Interviewer: The target is a PBS lyase, possibly just one domain of it: MNHSSSKAGAPREPDLPPYRVVLAETDWGSLQTAFGNGECLPKVLARLLEPDPKVQVTALSELSELVGHQNSIYEATAPVAMYVAGILTHPAAMTLRPYHNVPIRATLLNWLGSTAYDASDEIVGRTERYFPGFLAPGTIVASFRDLRPMLFPAVAPFLQDSHEDVREAAGLAALILAEHPALAQHRDHLAVHARRILDTSSDALNRRVAWKALKAWGHDVTDIEPFQEEPWDCGPHSDGRRGDLEPPF

The starting binder is a nanobody, numbered sequentially along its chain: EVQLVESGGGLVEAGGSLRLSCVASGLTSSIILLAWFRQVPGQEREFVSHINVPDDGTYYADSVKGRFTISRDNAKNAMYLQMNELKPDDTAVYYCAALEISSDPTGERKMKIFWGQGTQVTVSS

In silico complex, binder last:
């Protein structure tokens, strides 16, 4: 039984606001991106809804640069993720990309999954080993991680989409979002999708995420060779000599 | 390539102050966190303080809280450590560090820490 009853006056899980509300009510100029404040973001986000795959792909590339640069979470990343999740059902998400024949919906879901992965338990856990307080309350990464229960309902319907690329992209995103404890009830169902990814996907990241999710949630992975983590790279500094894996002590 | 150069170390009497600087060059990469560590020869490196690049959030080891302040200046690509009320136990080589997270062609994330050469701080009793 879920021990937590509803808190007084609060919904159990906050609903994702409509994408138009996210666009209109976010103070984009007060939020930082990789390259300055987010004042430009409303214009870029609106282009995702133009039914022209070249315009949509260009806009998505611009979003990746602004709020996903170098696999980092920025202040503006959270409301961008809310907007992207909110447009997954929009007809413009059904547009096929040129040269790849991949629905925009799949590309948006992959973006959500890749973005969430940069705040995942694996990435954060490795960072915290060297930098205590990385997840302290109020940090950008901690705040983004708190959104995962809000984002999950927008992704979950696409686990059963008729298009294979959409199903796999939804699987990636859902597996990472379900790291949040409030989504633990979904994990046994998601294991089916994780196993399908391992059986059918050639995408190295998707297979890694699926394998780690199955292992972390207590499912049998003994028939699959473990993915190895690379150690921290302590590369050389300034003088160009071969870096040791340890700091210069 | 990212290069970090520390300066501002020296000899100071207990109770005194020093200000360390770390100047970064080659910033074509995304650095998400800047930090100070220190080490006494023969001992493990000790975390001192870090500042998160996206939000300037700061964190301090308990041994330096209230005495040390980390800050940065984006225009100069510089990070600073203001060290007040210095104690003999603060004697160490101080290193600045930067954390980069990148992706390889398969999408796998790689974490790299860049280290400076270090600057000696000596606090006499």
């Amino acid at each position: 039984m879920n021990h937590s009853s509803s808190k007084a006056g609060a919904p159990r899980e906050p609903d994702l606001p409509p994408y138009r509300v996210v666009l209109a009510e976010t103070d984009w100029g007060s939020l930082q991106t990789a390259f300055g404040n987010g004042e430009c973001l409303p214009k870029v986000l609106a282009r995702l809804l133009e039914p022209d795959p070249k315009v949509q792909v260009t806009a998505l590339s611009e979003l990746s640069e602004l709020v996903g640069h170098q696999n980092s979470i920025y202040e503006a990343t959270a409301p961008v993720a809310m907007y992207v999740a909110g447009i997954l059902t929009h007809p413009a998400a059904m547009t096929l990309r040129p040269y790849h024949n991949v629905p925009i919906r799949a590309t948006l879901l992959n973006w959500l999954g890749s973005t969430a992965y940069d705040a995942s338990d694996e990435i954060v856990g490795r960072t915290e080993r060297y930098f205590p307080g990385f997840l302290a309350p109020g940090t950008i990464v901690a705040s983004f991680r708190d959104l995962r229960p809000m984002l999950f309902p927008a992704v979950a319907p696409f686990l059963q989409d008729s298009h294979e690329d959409v199903r796999e992209a939804a699987g990636l995103a859902a597996l990472i979002l379900a790291e949040h404890p409030a989504l633990a009830q979904h994990r046994d169902h998601l294991a089916v999708h994780a196993r399908r990814i391992l059986d059918t996907s050639s995408d190295a990241l998707n297979r890694r995420v699926a394998w780690k999710a199955l292992k972390a949630w207590g499912h049998d992975v003994t028939d699959i060779e473990p993915f190895q983590e690379e150690p921290w790279d302590c590369g050389p500094h300034s003088d160009g000599r071969r870096g040791d894996l340890e700091p210069p002590f | 390539e990212v290069q970090l150069v520390e300066s501002g170390g020296g000899l100071v009497e207990a109770g005194g102050s020093l200000r360390l600087s770390c100047v970064a060059s080659g910033l074509t990469s995304s650095i998400i966190l800047l930090a100070w560590f220190r080490q006494v020869p023969g001992q493990e490196r000790e975390f001192v303080s870090h500042i998160n690049v996206p939000d300037d959030g700061t964190y301090y080891a308990d041994s330096v809280k209230g005495r040390f302040t980390i800050s940065r200046d984006n225009a100069k690509n510089a990070m600073y450590l203001q060290m007040n009320e210095l104690k003999p136990d603060d004697t160490a080589v101080y290193y600045c560090a930067a954390l980069e997270i990148s992706s390889d062609p398969t999408g796998e994330r790689k974490m790299k820490i860049f280290w400076g050469q270090g600057t000696q701080v000596t606090v006499s009793s």

How does it sit?

Designer: The structures and binding effects here are all computed and would need confirming by experiment. Binder L33, A35, F37, H50, L99 and I113 gather around target F131, while CDR2 meets target Y74, P132 and I140. In CDR3, R109 forms a salt bridge with target D118, and M111 and I113 make backbone hydrogen bonds with target D233.

Interviewer: Any binding benefit from E100Y/K112Y?

Designer: Yes, a predicted benefit, so this candidate becomes the reference. Binder E100 has no steady contact, whereas Y100 grazes target Q70. Y112 rests against target D233 as the lysine did, without the salt bridge. That charge pair seems dispensable, but neither substitution can take the credit alone.

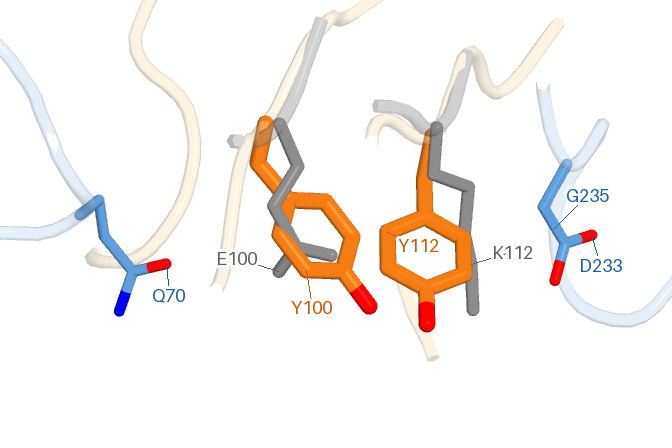
Binder substitutions E100Y/K112Y near target Q70, D233 and G235, with old side chains gray, new ones orange and target residues blue. In every panel, a dashed line is a polar contact in that particular model; the text follows the consensus of the predictions, so the two can differ.

Interviewer: Does S102L strengthen binding?

Designer: No, predicted binding stays about the same, and the reference stands. Serine and leucine both only brush target Q70 and N71, so the larger hydrophobic side chain apparently finds little to bury itself against.

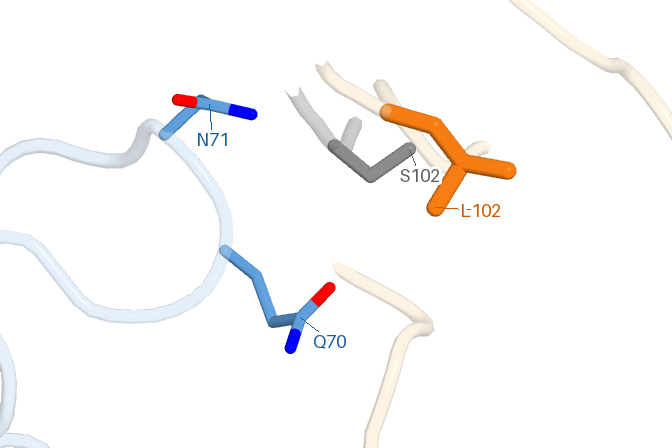
Binder S102L beside target Q70 and N71.

Interviewer: Does S102G cost us anything?

Designer: No cost; modelled binding holds, and the reference is unchanged. Glycine keeps only a light touch on target N71, and the pose shifts, trading some contacts for others. This CDR3 side chain seems to contribute little.

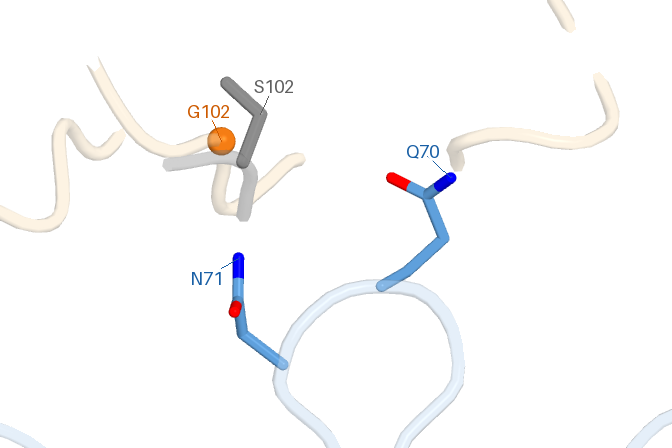
Binder S102G beside target Q70 and N71.

Interviewer: With L33K/I101H, would the complex be more or less stable?

Designer: Far less stable, by prediction, so both are dropped. In the reference, binder L33 lies against target F131 and F134, and I101 against target N71. The candidate has no reliable pose to inspect. A charged lysine against those aromatic rings is a plausible cause, though the histidine could share the blame.

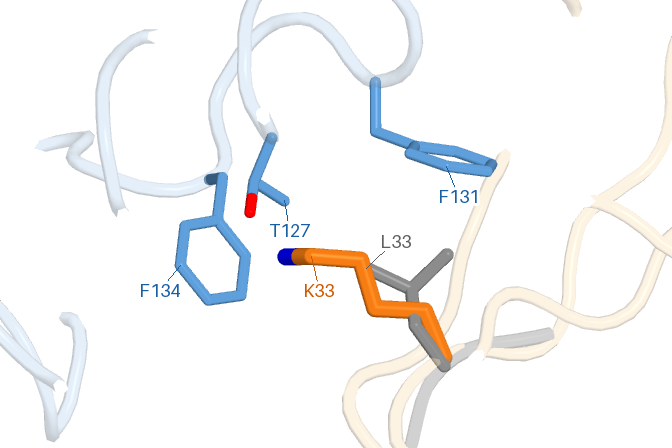
Binder L33K, laid onto the reference pose, with target T127, F131 and F134.

Interviewer: Quick question: does S103D make it bind better?

Designer: No, it's predicted to bind worse, so serine stays. Binder S103 hydrogen-bonds to target N71 through both backbone and side chain. Aspartate keeps only the side-chain bond, and binder R109 loses its bond to the backbone of target S114. A small hydroxyl may fit here better than a bulkier, charged group.

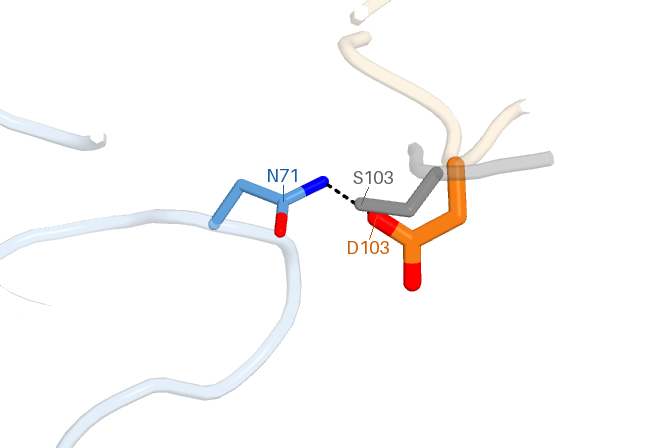
Binder S103D next to target N71.

Interviewer: After P54L, how well does it bind?

Designer: Probably far less well, and proline is kept. Both residues lean on target Y74, and binder S29 loses a backbone hydrogen bond to target H69. That hardly explains so large a drop. Proline's rigid ring may hold CDR2 in shape.

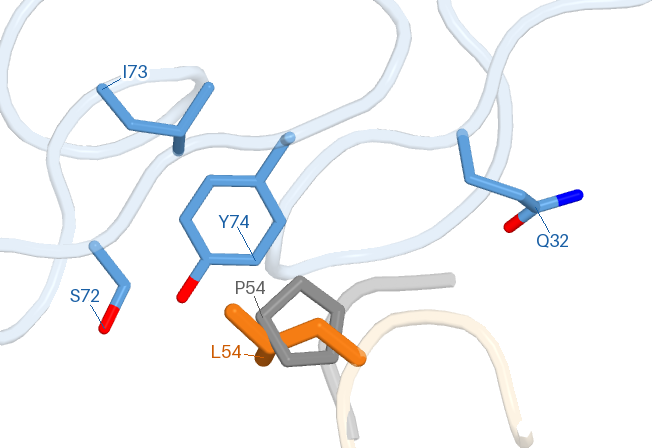
Binder P54L with target Q32, S72, I73 and Y74.

Interviewer: Is there any benefit from N52Y?

Designer: Yes, a predicted gain, and this is the new reference. In CDR2, N52 scarcely reaches target F134 and I140. Tyrosine nestles against both, plus target V141, and hydrogen-bonds to the backbone of target I73. Its ring suits the hydrophobic pocket while its hydroxyl finds a polar partner, which likely outweighs the CDR1 contacts lost with target H69 and Q70.

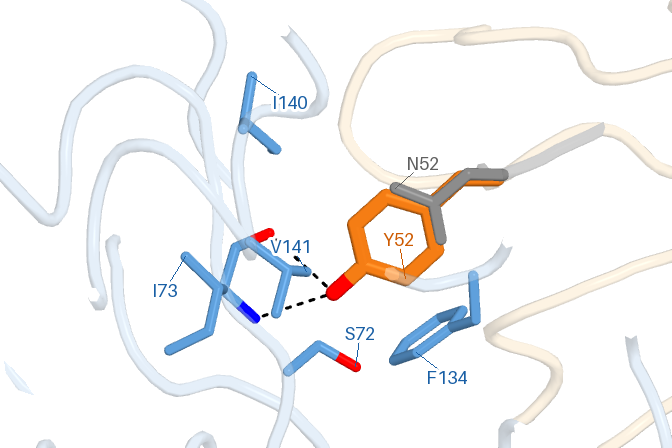
Binder N52Y among target S72, I73, F134, I140 and V141.

Interviewer: Does R109F strengthen the interaction?

Designer: No, computed binding gets weaker, so arginine remains. Phenylalanine preserves the packing against target N71, Y117 and I123. It cannot reproduce arginine's hydrogen bonds to target S114 or salt bridge with target D118, which suggests this site needs the charged tip as well as bulk.

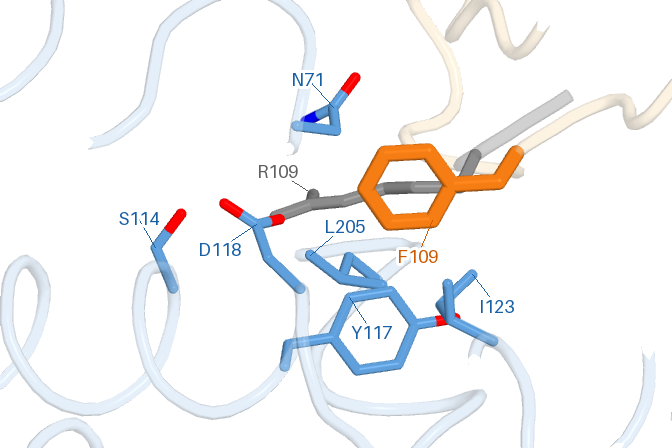
Binder R109F among target N71, S114, Y117, D118 and I123.

Interviewer: Does S103N/Y112I cost anything?

Designer: Yes, some predicted binding is lost, and neither is kept. Binder N103 only skims target N71, giving up serine's hydrogen bonds. I112 sits more closely against target D233 than the tyrosine does in this reference. Another setback at 103 casts suspicion on the asparagine, but the two effects can't be separated.

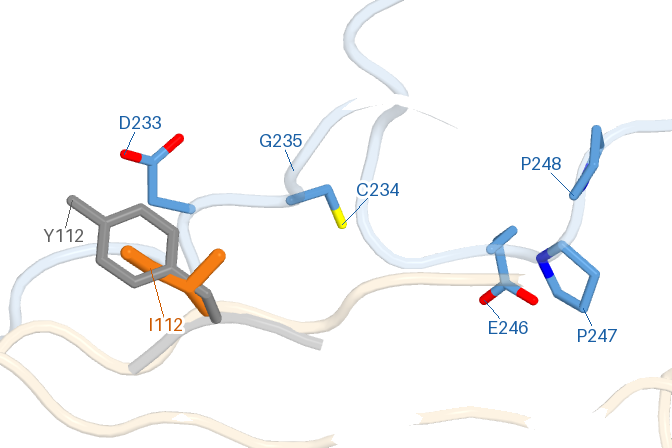
Binder Y112I near target D233, C234, G235, P247 and P248.

Interviewer: Would Y59F leave the complex more or less stable?

Designer: About equally stable in the prediction, so the reference keeps tyrosine. Either ring lies against target P132, G133 and A136, suggesting that the hydroxyl adds little at this CDR2 position.

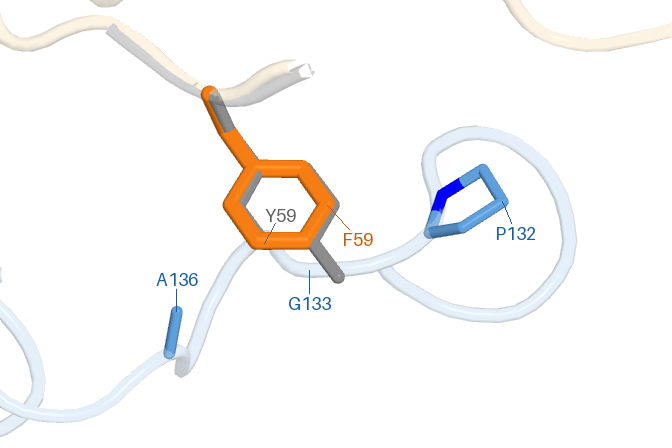
Binder Y59F against target P132, G133 and A136.

Interviewer: Does M111F make it bind better?

Designer: Yes, predicted binding goes up, making this the reference. Binder M111 contacts target R126, T127 and W232. Phenylalanine keeps the first two, adds target I123 and P231, and pairs backbone to backbone with W232. Binder I101, T106 and R109 also gain backbone hydrogen bonds, though S103 loses one. The rigid ring may fill this space better and help seat CDR3.

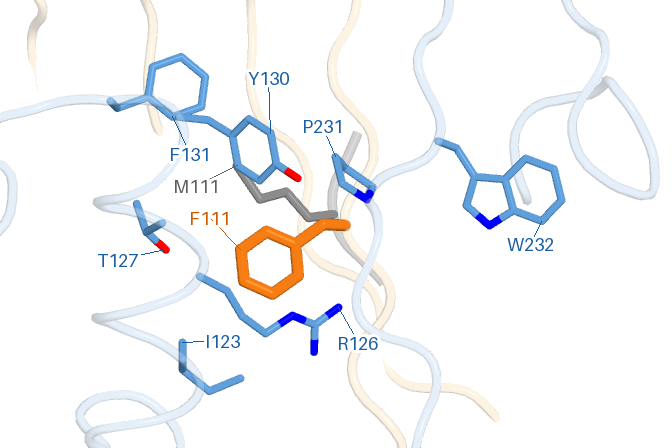
Binder M111F among target I123, R126, T127, P231 and W232.

Interviewer: How well does it bind after L99Y/G107T?

Designer: Probably less well, so the reference stands. Binder Y99 retains leucine's contact with target F131 and adds a hydrogen bond to target T127. T107 settles against target A204, where glycine only grazed target L205. However, binder T106 and R109 lose their backbone bonds to target L205 and R126. Either bulkier residue might be displacing the loop.

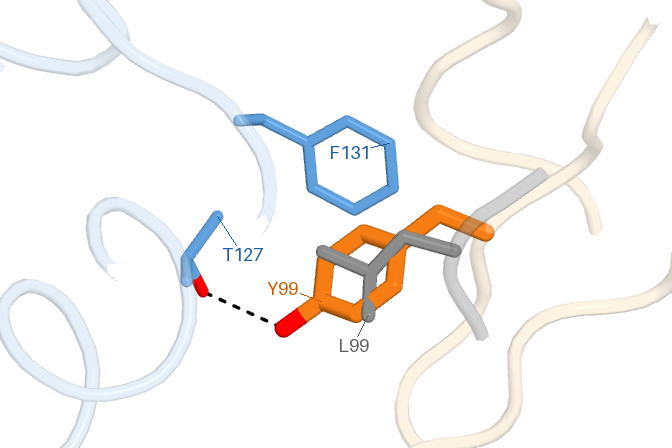
Binder L99Y beside target T127 and F131.

Interviewer: Any benefit from Y52Q/Y100M?

Designer: None. It's a predicted liability, and both tyrosines stay. Binder Q52 keeps target F134 but loses I140, V141 and the hydrogen bond to I73. Binder Y100 by now rests on target P248 and F249, whereas methionine just brushes target Q70. The pose shifts too. Losing either ring could be responsible.

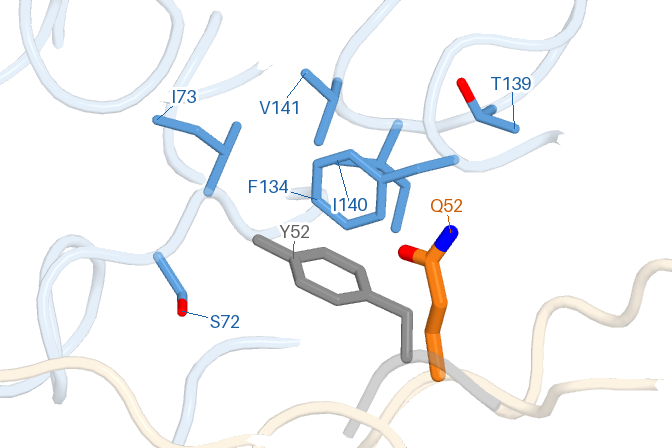
Binder Y52Q among target I73, F134, I140 and V141.

Interviewer: Does P54L strengthen binding in the current reference?

Designer: No, predicted binding is again far weaker, so it is dropped. Binder P54 touches target I73 and Y74, while leucine keeps only Y74. The pose moves, and binder Y52 loses target I140. The repeated result supports a shaping role for proline.

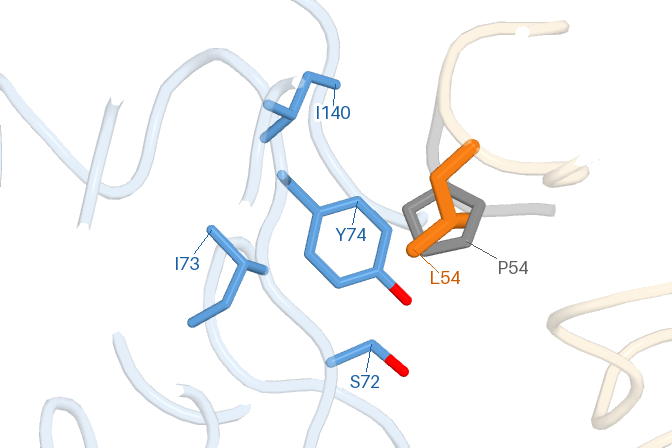
Binder P54L with target S72, I73, Y74 and I140.

Interviewer: Which design is best overall?

Designer: The one carrying N52Y/E100Y/M111F/K112Y, predicted to bind far better than the start, with a confidently modelled interface: EVQLVESGGGLVEAGGSLRLSCVASGLTSSIILLAWFRQVPGQEREFVSHIYVPDDGTYYADSVKGRFTISRDNAKNAMYLQMNELKPDDTAVYYCAALYISSDPTGERKFYIFWGQGTQVTVSS

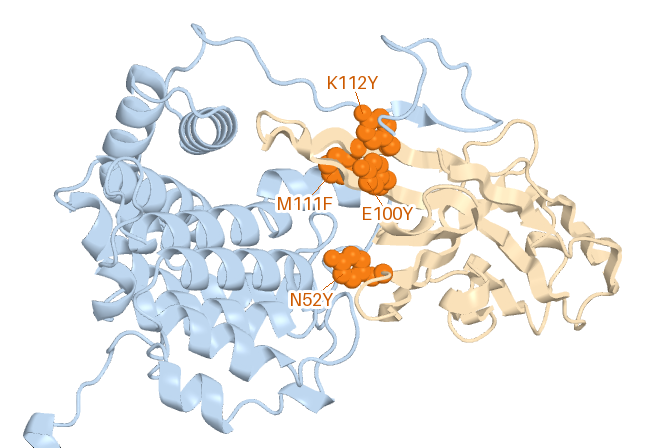
The whole final complex, target pale blue and binder pale orange, with side chains that differ from the start as orange spheres.

Interviewer: So what does this target want from a binder?

Designer: The predictions favor hydrophobic cover around target F131 and F134, supplied by binder residues including L33, F37, L99 and I113. They favor tyrosine at binder 52, filling the pocket by target I140, and phenylalanine at 111, against target I123 and P231. Tyrosines at 100 and 112, beneficial as a pair, meet the target's tail around P248, while nearby binder backbone pairs with target W232 and C234.

They also favor keeping binder P54 for loop shape, S103 for target N71, and R109 for target S114 and D118. Binder 102 tolerates leucine or glycine, and 59 can lose its hydroxyl. Avoid leucine at 54, aspartate at 103 and phenylalanine at 109. With less certainty, since these come only in pairs, avoid charge at 33 and extra bulk at 99 or 107.